Designing a minibinder against a Treponema DUF6998 protein

The starting design is a 63-residue minibinder with three strands and one helix, and it has no reliably predicted position on its target, a DUF6998 domain-containing protein from an unclassified Treponema. All structures and binding effects here are computed, not measured in a laboratory.

Target sequence: MIRAYLENKGFPIVPFDTQITAQGLARNLTVVTNNKGINMEFNFDFLVSLWKKYNNASYLLTSAMGGTANEVGEFAEILVGKYYNAEQLPASNKSADLKTKDGRLIQVKSRKIDRLKTTSLNVIRSWDFDILVVVLFDKEGNILKAIEIDSRTAEKLSSPNKYQNGKILTTNHELLNNKNSKDITQDLQNILDNKDSITKNALENNTTITCFDIV

Starting binder: MRRRDRNGRRRYQFELRRGNRRITITAYARNDRRLSFYTFLIVVFAAEVFDSDDFVVVVREVE

Backbone model:
């Protein structure tokens, strides 16, 4: 679907379903494997540098790609996983996104917002997890606000939504400044800082990036 | 036969091309949503690397 668009146009600027079927692409591309070009590995530090470039290079372009909600959630799960040194759970898991080494279950909710304001998070249908992490990004992809809070307290702060068959939290003062909330804004921002040089090194002279944090 | 890592992730190869320039990026993704996310980031990277909107990005699952 999207492959022909990328090959003919050179980049995806049309807001449509970005789902790519790997099997279809692989079958269409059974061609020569030994190129003498540059080889790179997609690690966490590379991902962070791309995240920053993605958010800063052309906001109108990235918004037109129609993916800000999904991309934000995918990045937030990876970032929080790095912070807790947690394993990512299967996408089919109904209750949690991450599991720490000591067995704690984490659900991640995120939004990208222009400035700190009250907004609704995606519905929660199962509360069988230990910790909720909320990550609010600014439009540049930096951390505007992030908190961790226990699941029980978070559920008490949520409101039923019958149309979505679950409960919804809002990013109001009662959540973000709850006595049981821990502010982790700077902790997450520190993880993001100083990653710009990795893509610059890859651009300048075929430098191989060999770290495999997310592989 | 295709390989997955211990966490069930699939291995993918991105090939970025413009003229005679080529960059190959290897990534592991657990599902199509993660793959789509990586693809968006890699397309932006390709546009910057090539300093152009006239390039090709090809993604394939590899063994």
């Amino acid at each position: 679907m999207i492959r022909a668009y990328l090959e003919n146009k050179g980049f995806p600027i049309v807001p449509f379903d970005t789902q790519i079927t790997a099997q279809g692409l692989a079958r269409n591309l059974t061609v020569v494997t030994n190129n003498k070009g540059i080889n790179m590995e997609f690690n966490f530090d590379f991902l962070v540098s791309l995240w920053k470039k993605y958010n800063n290079a052309s906001y109108l372009l990235t918004s037109a790609m129609g993916g800000t909600a999904n991309e934000v959630g995918e990045f937030a799960e990876i970032l929080v996983g790095k912070y807790y040194n947690a394993e990512q759970l299967p996408a089919s898991n109904k209750s949690a996104d991450l599991k720490t080494k000591d067995g704690r279950l984490i659900q991640v909710k995120s939004r990208k917002i222009d400035r700190l304001k009250t907004t609704s998070l995606n519905v929660i249908r199962s509360w069988d997890f230990d910790i909720l992490v909320v990550v609010l990004f600014d439009k540049e992809g930096n951390i505007l606000k992030a908190i961790e809070i226990d699941s029980r307290t978070a559920e008490k702060l949520s409101s039923p939504n019958k149309y979505q068959n679950g409960k919804i939290l809002t990013t109001n003062h009662e959540l973000l400044n709850n006595k049981n909330s821990k502010d982790i804004t700077q902790d997450l921002q520190n993880i993001l800082d100083n990653k710009d040089s990795i893509t610059k090194n890859a651009l300048e002279n075929n430098t191989t990036i060999t770290c495999f944090d997310i592989v | 036969m295709r390989r997955r890592d211990r966490n069930g992730r699939r291995r993918y190869q991105f090939e970025l091309r413009r003229g005679n320039r080529r960059i190959t990026i290897t990534a592991y993704a657990r599902n199509d949503r993660r793959l789509s996310f990586y693809t968006f980031l890699i397309v932006v990277f390709a546009a910057e690397v090539f300093d152009s909107d006239d390039f090709v990005v090809v993604v394939r699952e590899v063994e």

Each round edits the working design, the best binder so far. Edited positions always belong to the binder.

Round 1. Does V to R at position 43 lose or gain predicted affinity relative to the working design? Result: neither gain nor loss. A small hydrophobic side chain in the helix becomes long and positive, but the binder's placement remains uncertain. The edit is dropped.

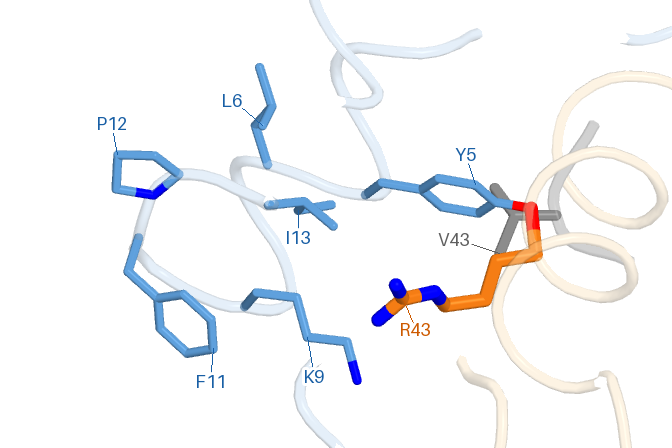
V to R at position 43 near target Y5, L6, K9 and F11, with the old side chain gray, the new one orange and target residues blue. Dashes in these pictures mark polar contacts in a single prediction; some don't hold up in repeat predictions, and the text doesn't count them.

Round 2. Would you label R to K at position 22, D to S at position 53 and V to I at position 58 a predicted gain, loss or neutral change? Result: neutral. The two strand edits are conservative, and the loop edit at 53 removes a negative charge. The binder still finds no definite site, and none is kept.

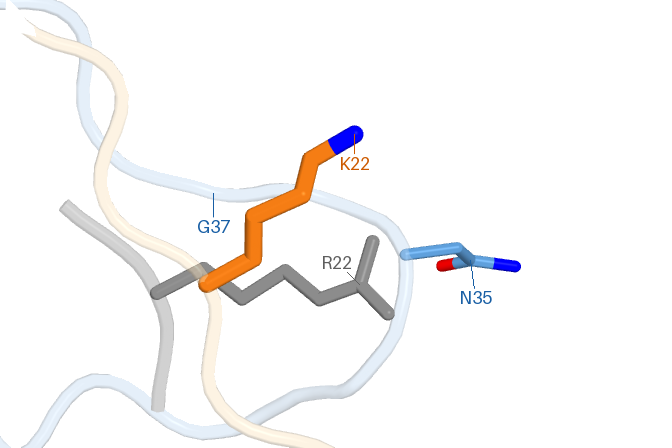
R to K at position 22, with target N35 and G37.

Round 3. Are T to H at position 26, R to S at position 30 and F to I at position 37 expected to leave the target bound more firmly? Result: no, less firmly. The edits alter the second strand, the following loop and the helix. With neither version reliably placed, contacts cannot explain the loss or single out an edit. All are discarded.

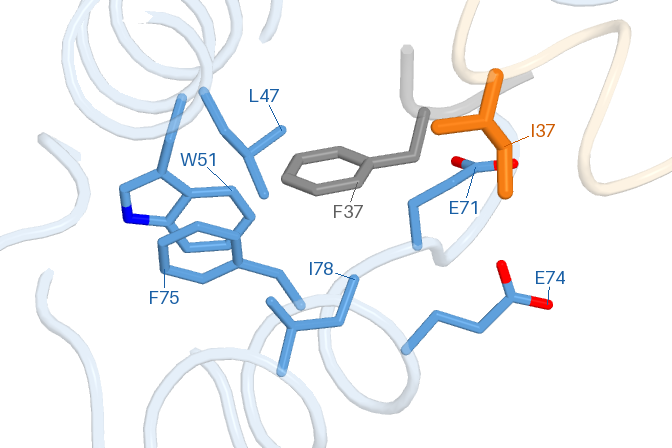
F to I at position 37, with target L47, W51, E71, E74, F75 and I78.

Round 4. Is modelled binding worse or better with R to D at position 30? Result: neither; about unchanged. Reversing this loop residue's charge leaves the binder's position unresolved, so R30 stays.

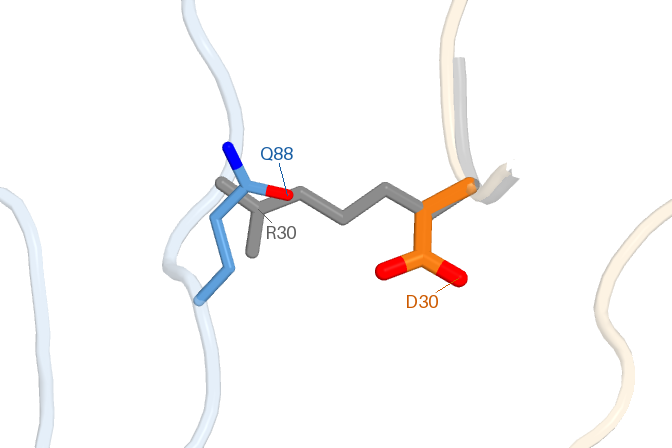
R to D at position 30 near target Q88, with the old binder superimposed on the new pose.

Round 5. Does R to E at position 30 lose or gain predicted affinity? Result: neither gain nor loss. The longer acidic side chain just grazes target Q88, apparently too little to matter. The starting binder remains the working design.

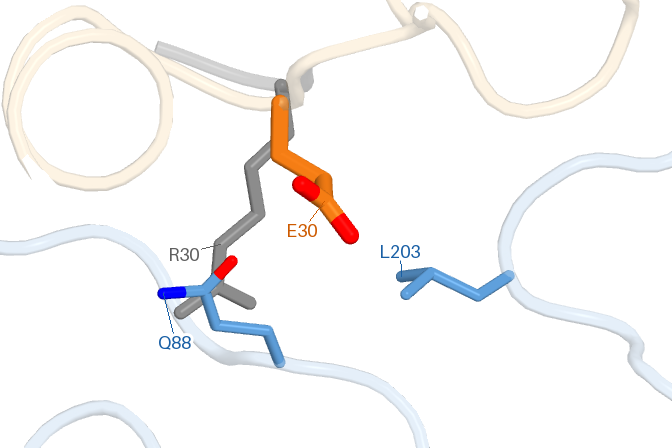
R to E at position 30 near target Q88 and L203, with the old binder superimposed on the new pose.

Round 6. Is R to H at position 2 a predicted gain, loss or neutral change? Result: neutral. Trading a positive charge for a mostly uncharged ring in the N-terminal loop does not settle the binder on the target. The edit is set aside.

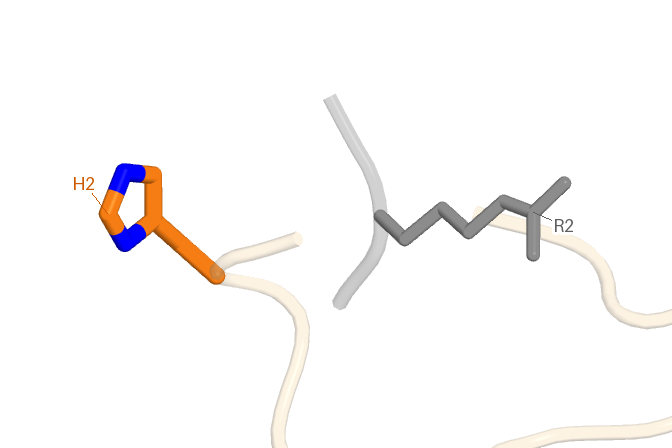
R to H at position 2, with the old binder superimposed on the new pose and no target residue close enough to draw.

Round 7. Is F to K at position 40 expected to leave the target bound more firmly? Result: yes, far more firmly. The binder now takes a defined position. In its helix, K40 forms a salt bridge with target E71, hydrogen-bonds to the backbone of target M65 and lies against both residues. Lysine probably suits this spot because it offers a nonpolar stem and a charged tip, whereas phenylalanine can form neither polar bond. This variant becomes the working design.

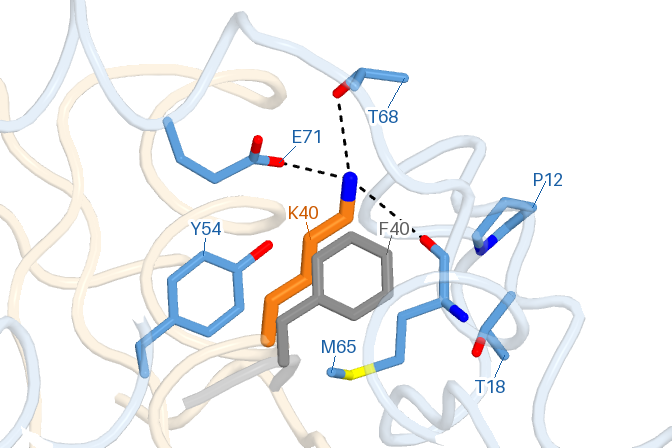
F to K at position 40, with target Y54, M65, T68 and E71.

Round 8. Is modelled binding worse or better with R to S at position 2, L to I at position 41 and D to E at position 53? Result: much better. Position 2 makes no lasting contact in either form. In the helix, L41 touched target L50 and Y54, while I41 also reaches F42 and L47, suggesting a fuller fit to this hydrophobic patch. In the loop, D53 hydrogen-bonded to target M1 and I2, whereas E53 hydrogen-bonds to target S58 and rests against L60 and L61. The binder repositions, and its V44 loses target A57. No edit can be credited alone, and all three are carried forward.

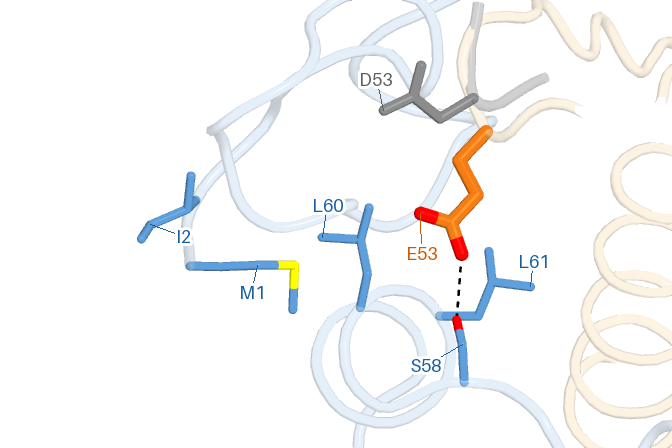
D to E at position 53, with target M1, I2, S58, L60 and L61.

Round 9. Does Y to F at position 38 lose or gain predicted affinity? Result: neither gain nor loss. Both rings sit against target F42 and I78, so the hydroxyl of this helix residue seems dispensable. The binder shifts and its V49 meets target L203, with no clear benefit. Y38 stays.

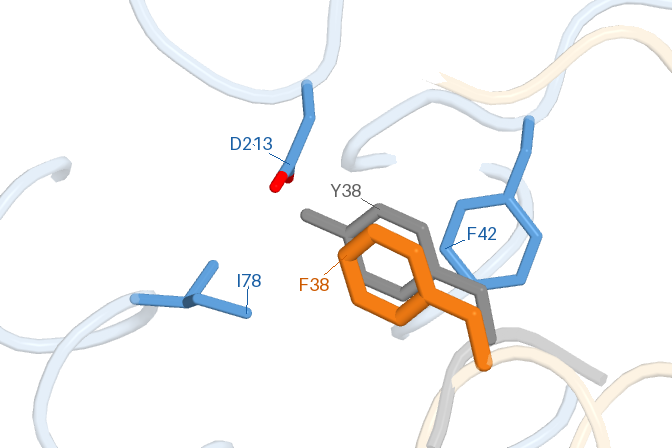
Y to F at position 38, with target F42, I78 and D213.

Round 10. Would you label F to V at position 37 a predicted gain, loss or neutral change? Result: loss. From the helix, F37 reaches target L47, W51, Y54, E71, E74 and F75. Valine keeps only E71 and E74, and is probably too small to fill this aromatic-rich pocket. As the binder moves, its R34 loses a salt bridge to target E77 and its Y38 leaves target I78. F37 is retained.

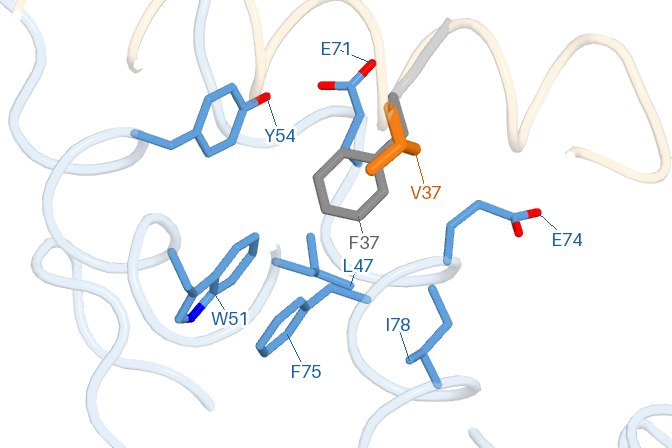
F to V at position 37, with target L47, W51, Y54, E71, E74 and F75.

Round 11. Is V to T at position 56 expected to leave the target bound more firmly? Result: no, about as firmly. In the third strand, V56 has no regular partner, while the similarly sized but polar T56 touches target R3. In the altered pose, binder V43 meets target L61 and binder V58 meets target Y5. These additions seem to count for little, and the edit is dropped.

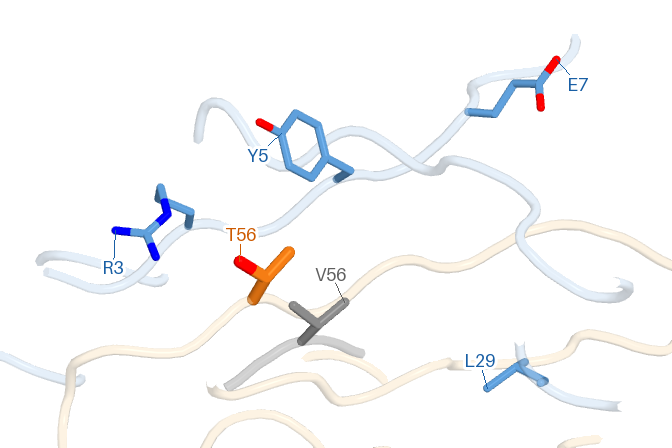
V to T at position 56, with target R3, Y5, E7 and L29.

Round 12. Is modelled binding worse or better with I to M at position 42, E to D at position 48 and D to G at position 51? Result: neither; about unchanged. In the helix, M42 keeps the contact with target F42 and adds F46, while the shorter D48 preserves the salt bridge to target K53. Loop position 51 stays unengaged. The binder shifts, bringing its N31 to target A91, its A47 to target L61 and its K40 into a hydrogen bond with the backbone of target G67. The preserved chemistry may explain the tie, and none of the edits is kept.

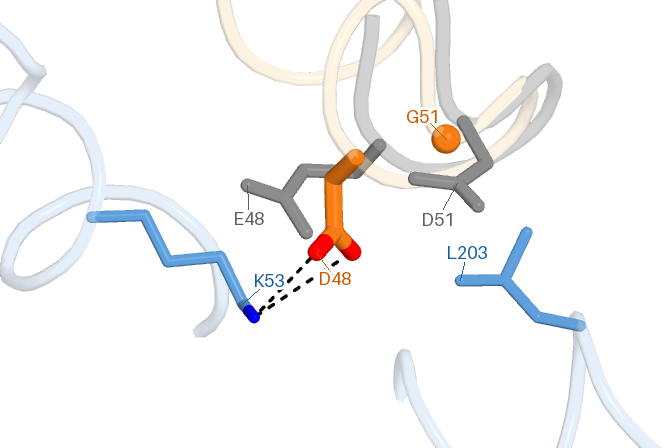
E to D at position 48 and D to G at position 51, with target K53 and L203.

Round 13. Does A to V at position 27 lose or gain predicted affinity? Result: it loses affinity. In the second strand, A27 nestles against target F42, but V27 has no consistent contact. The branched side chain may be too bulky for that close fit. The displaced binder picks up contacts from its K40, A47 and V49 to target G67, L61 and L203 respectively, which apparently do not compensate. A27 stays.

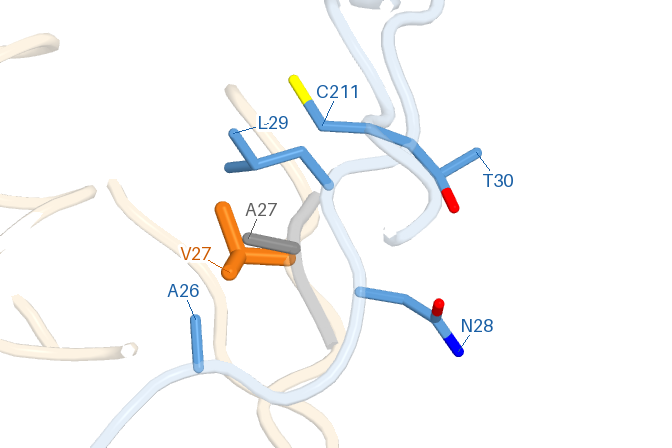
A to V at position 27 near target A26, N28, L29 and T30, with the old binder superimposed on the new pose.

Round 14. Are T to R at position 26, Y to I at position 38 and R to A at position 60 together a predicted gain, loss or neutral change? Result: loss. The binder shifts, but R26 keeps the backbone hydrogen bonds that T26 made with target M40 and F42. Position 60, in the third strand, remains free of the target. I38 still touches target F42 but gives up I78. Since phenylalanine was tolerated here, the missing ring is a plausible cause, though it is not tested alone. All three are discarded.

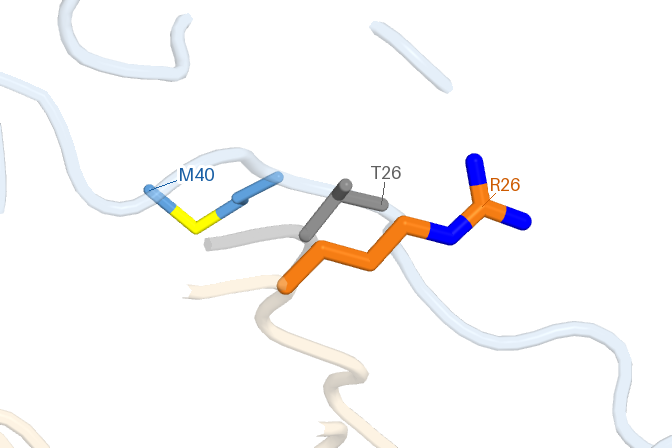
T to R at position 26, with target M40.

Round 15. Are N to Y at position 20, T to D at position 24 and Y to R at position 38 expected to leave the target bound more firmly? Result: no, far less firmly. The binder no longer has a dependable placement. Loop residue N20 had no regular partner, but T24 paired its backbone with target I38 and M40, and Y38 lay against target F42 and I78. Aspartate is a poor strand former, and arginine brings charge to a hydrophobic patch. Either could contribute, and the working design stands.

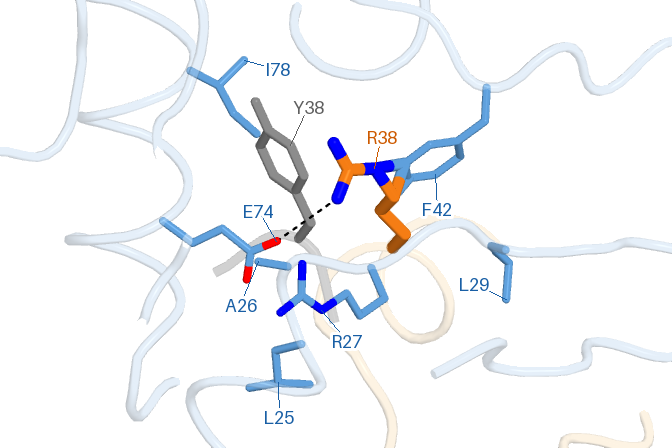
Y to R at position 38, with target L29, F42, E74 and I78.

Round 16. Is modelled binding worse or better with R to K at position 17, R to I at position 22 and K to N at position 40? Result: much worse. In the first strand, position 17 loses a faint touch on target V32. In the second, I22 trades glancing contacts for a backbone hydrogen bond with target I38. N40 still meets target Y54 and M65, but an ordinary hydrogen bond replaces the salt bridge to E71, and the bond to the M65 backbone disappears. The binder moves, and its R33 leaves target E74. Given round 7, losing the lysine is the likeliest cause, although three edits came together. None is kept.

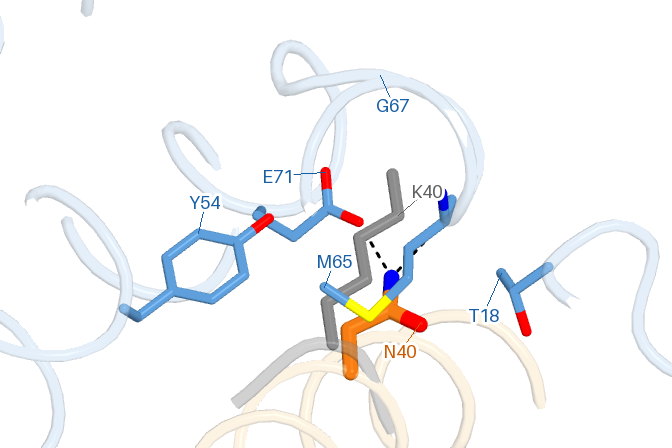
K to N at position 40, with target Y54, M65, G67 and E71.

Round 17. Do R to N at position 34, Y to F at position 38 and I to L at position 41 lose or gain predicted affinity? Result: they lose a great deal. In the helix, R34 formed salt bridges with target E74 and E77, touched I78 and hydrogen-bonded to Q88, whereas short, neutral N34 only hydrogen-bonds to E74. F38 keeps target F42 but swaps I78 for L47, and L41 gives up target F42 and L47. The binder shifts, losing contacts from its I23, R30 and F37 while gaining others from V44 and V49. The edit at 38 was neutral alone, so suspicion falls on 34 and 41, without separating them. All are discarded.

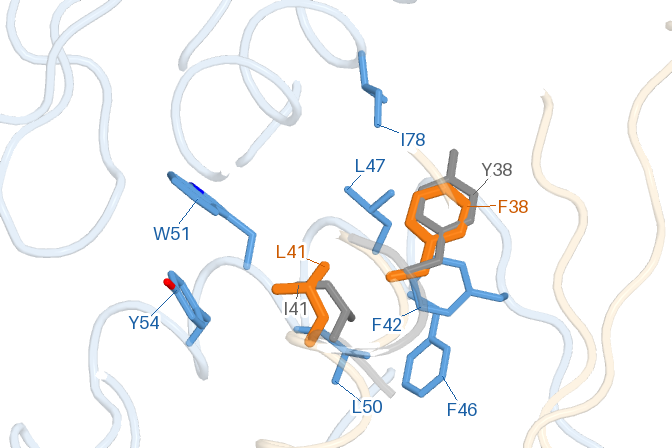
I to L at position 41 and Y to F at position 38, with target F42, L47, L50, Y54 and I78.

The best design overall comes from round 8 and carries S2, K40, I41 and E53. It is predicted to bind far better than the start, with a confidently modelled interface.

Final binder: MSRRDRNGRRRYQFELRRGNRRITITAYARNDRRLSFYTKIIVVFAAEVFDSEDFVVVVREVE

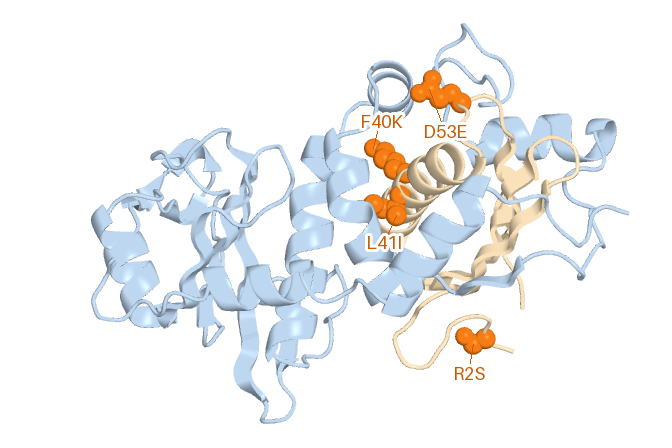
The final complex, with the target pale blue, the binder pale orange and side chains that differ from the start as orange spheres.

The predictions favor a binder that pairs a strand with the target and lays a helix across its hydrophobic surface. Binder T24 and T26 make the backbone bonds to target I38, M40 and F42, flanked by nonpolar I23 and I25 and a small residue at 27. In the helix, the models favor a large aromatic at 37 and a ring at 38, either tyrosine or phenylalanine. Isoleucine at 41 appears to fit the patch around target F42, L47, L50 and Y54, though it was never tested alone. Binder I42, V43, V44 and F45 extend the hydrophobic face.

Around that face, the predictions favor long positive side chains toward the target's glutamates: most clearly K40 for E71, and probably R34 for E74 and E77, with R30 also reaching E77. An acidic residue at binder position 48 pairs with target K53, and binder E53 meets target S58, L60 and L61. They argue against shrinking 37 or enlarging 27 and, less certainly, against removing the ring at 38, placing aspartate at 24, or putting short neutral residues at 34 and 40. Extra contacts at the margins bring no predicted gain in these rounds.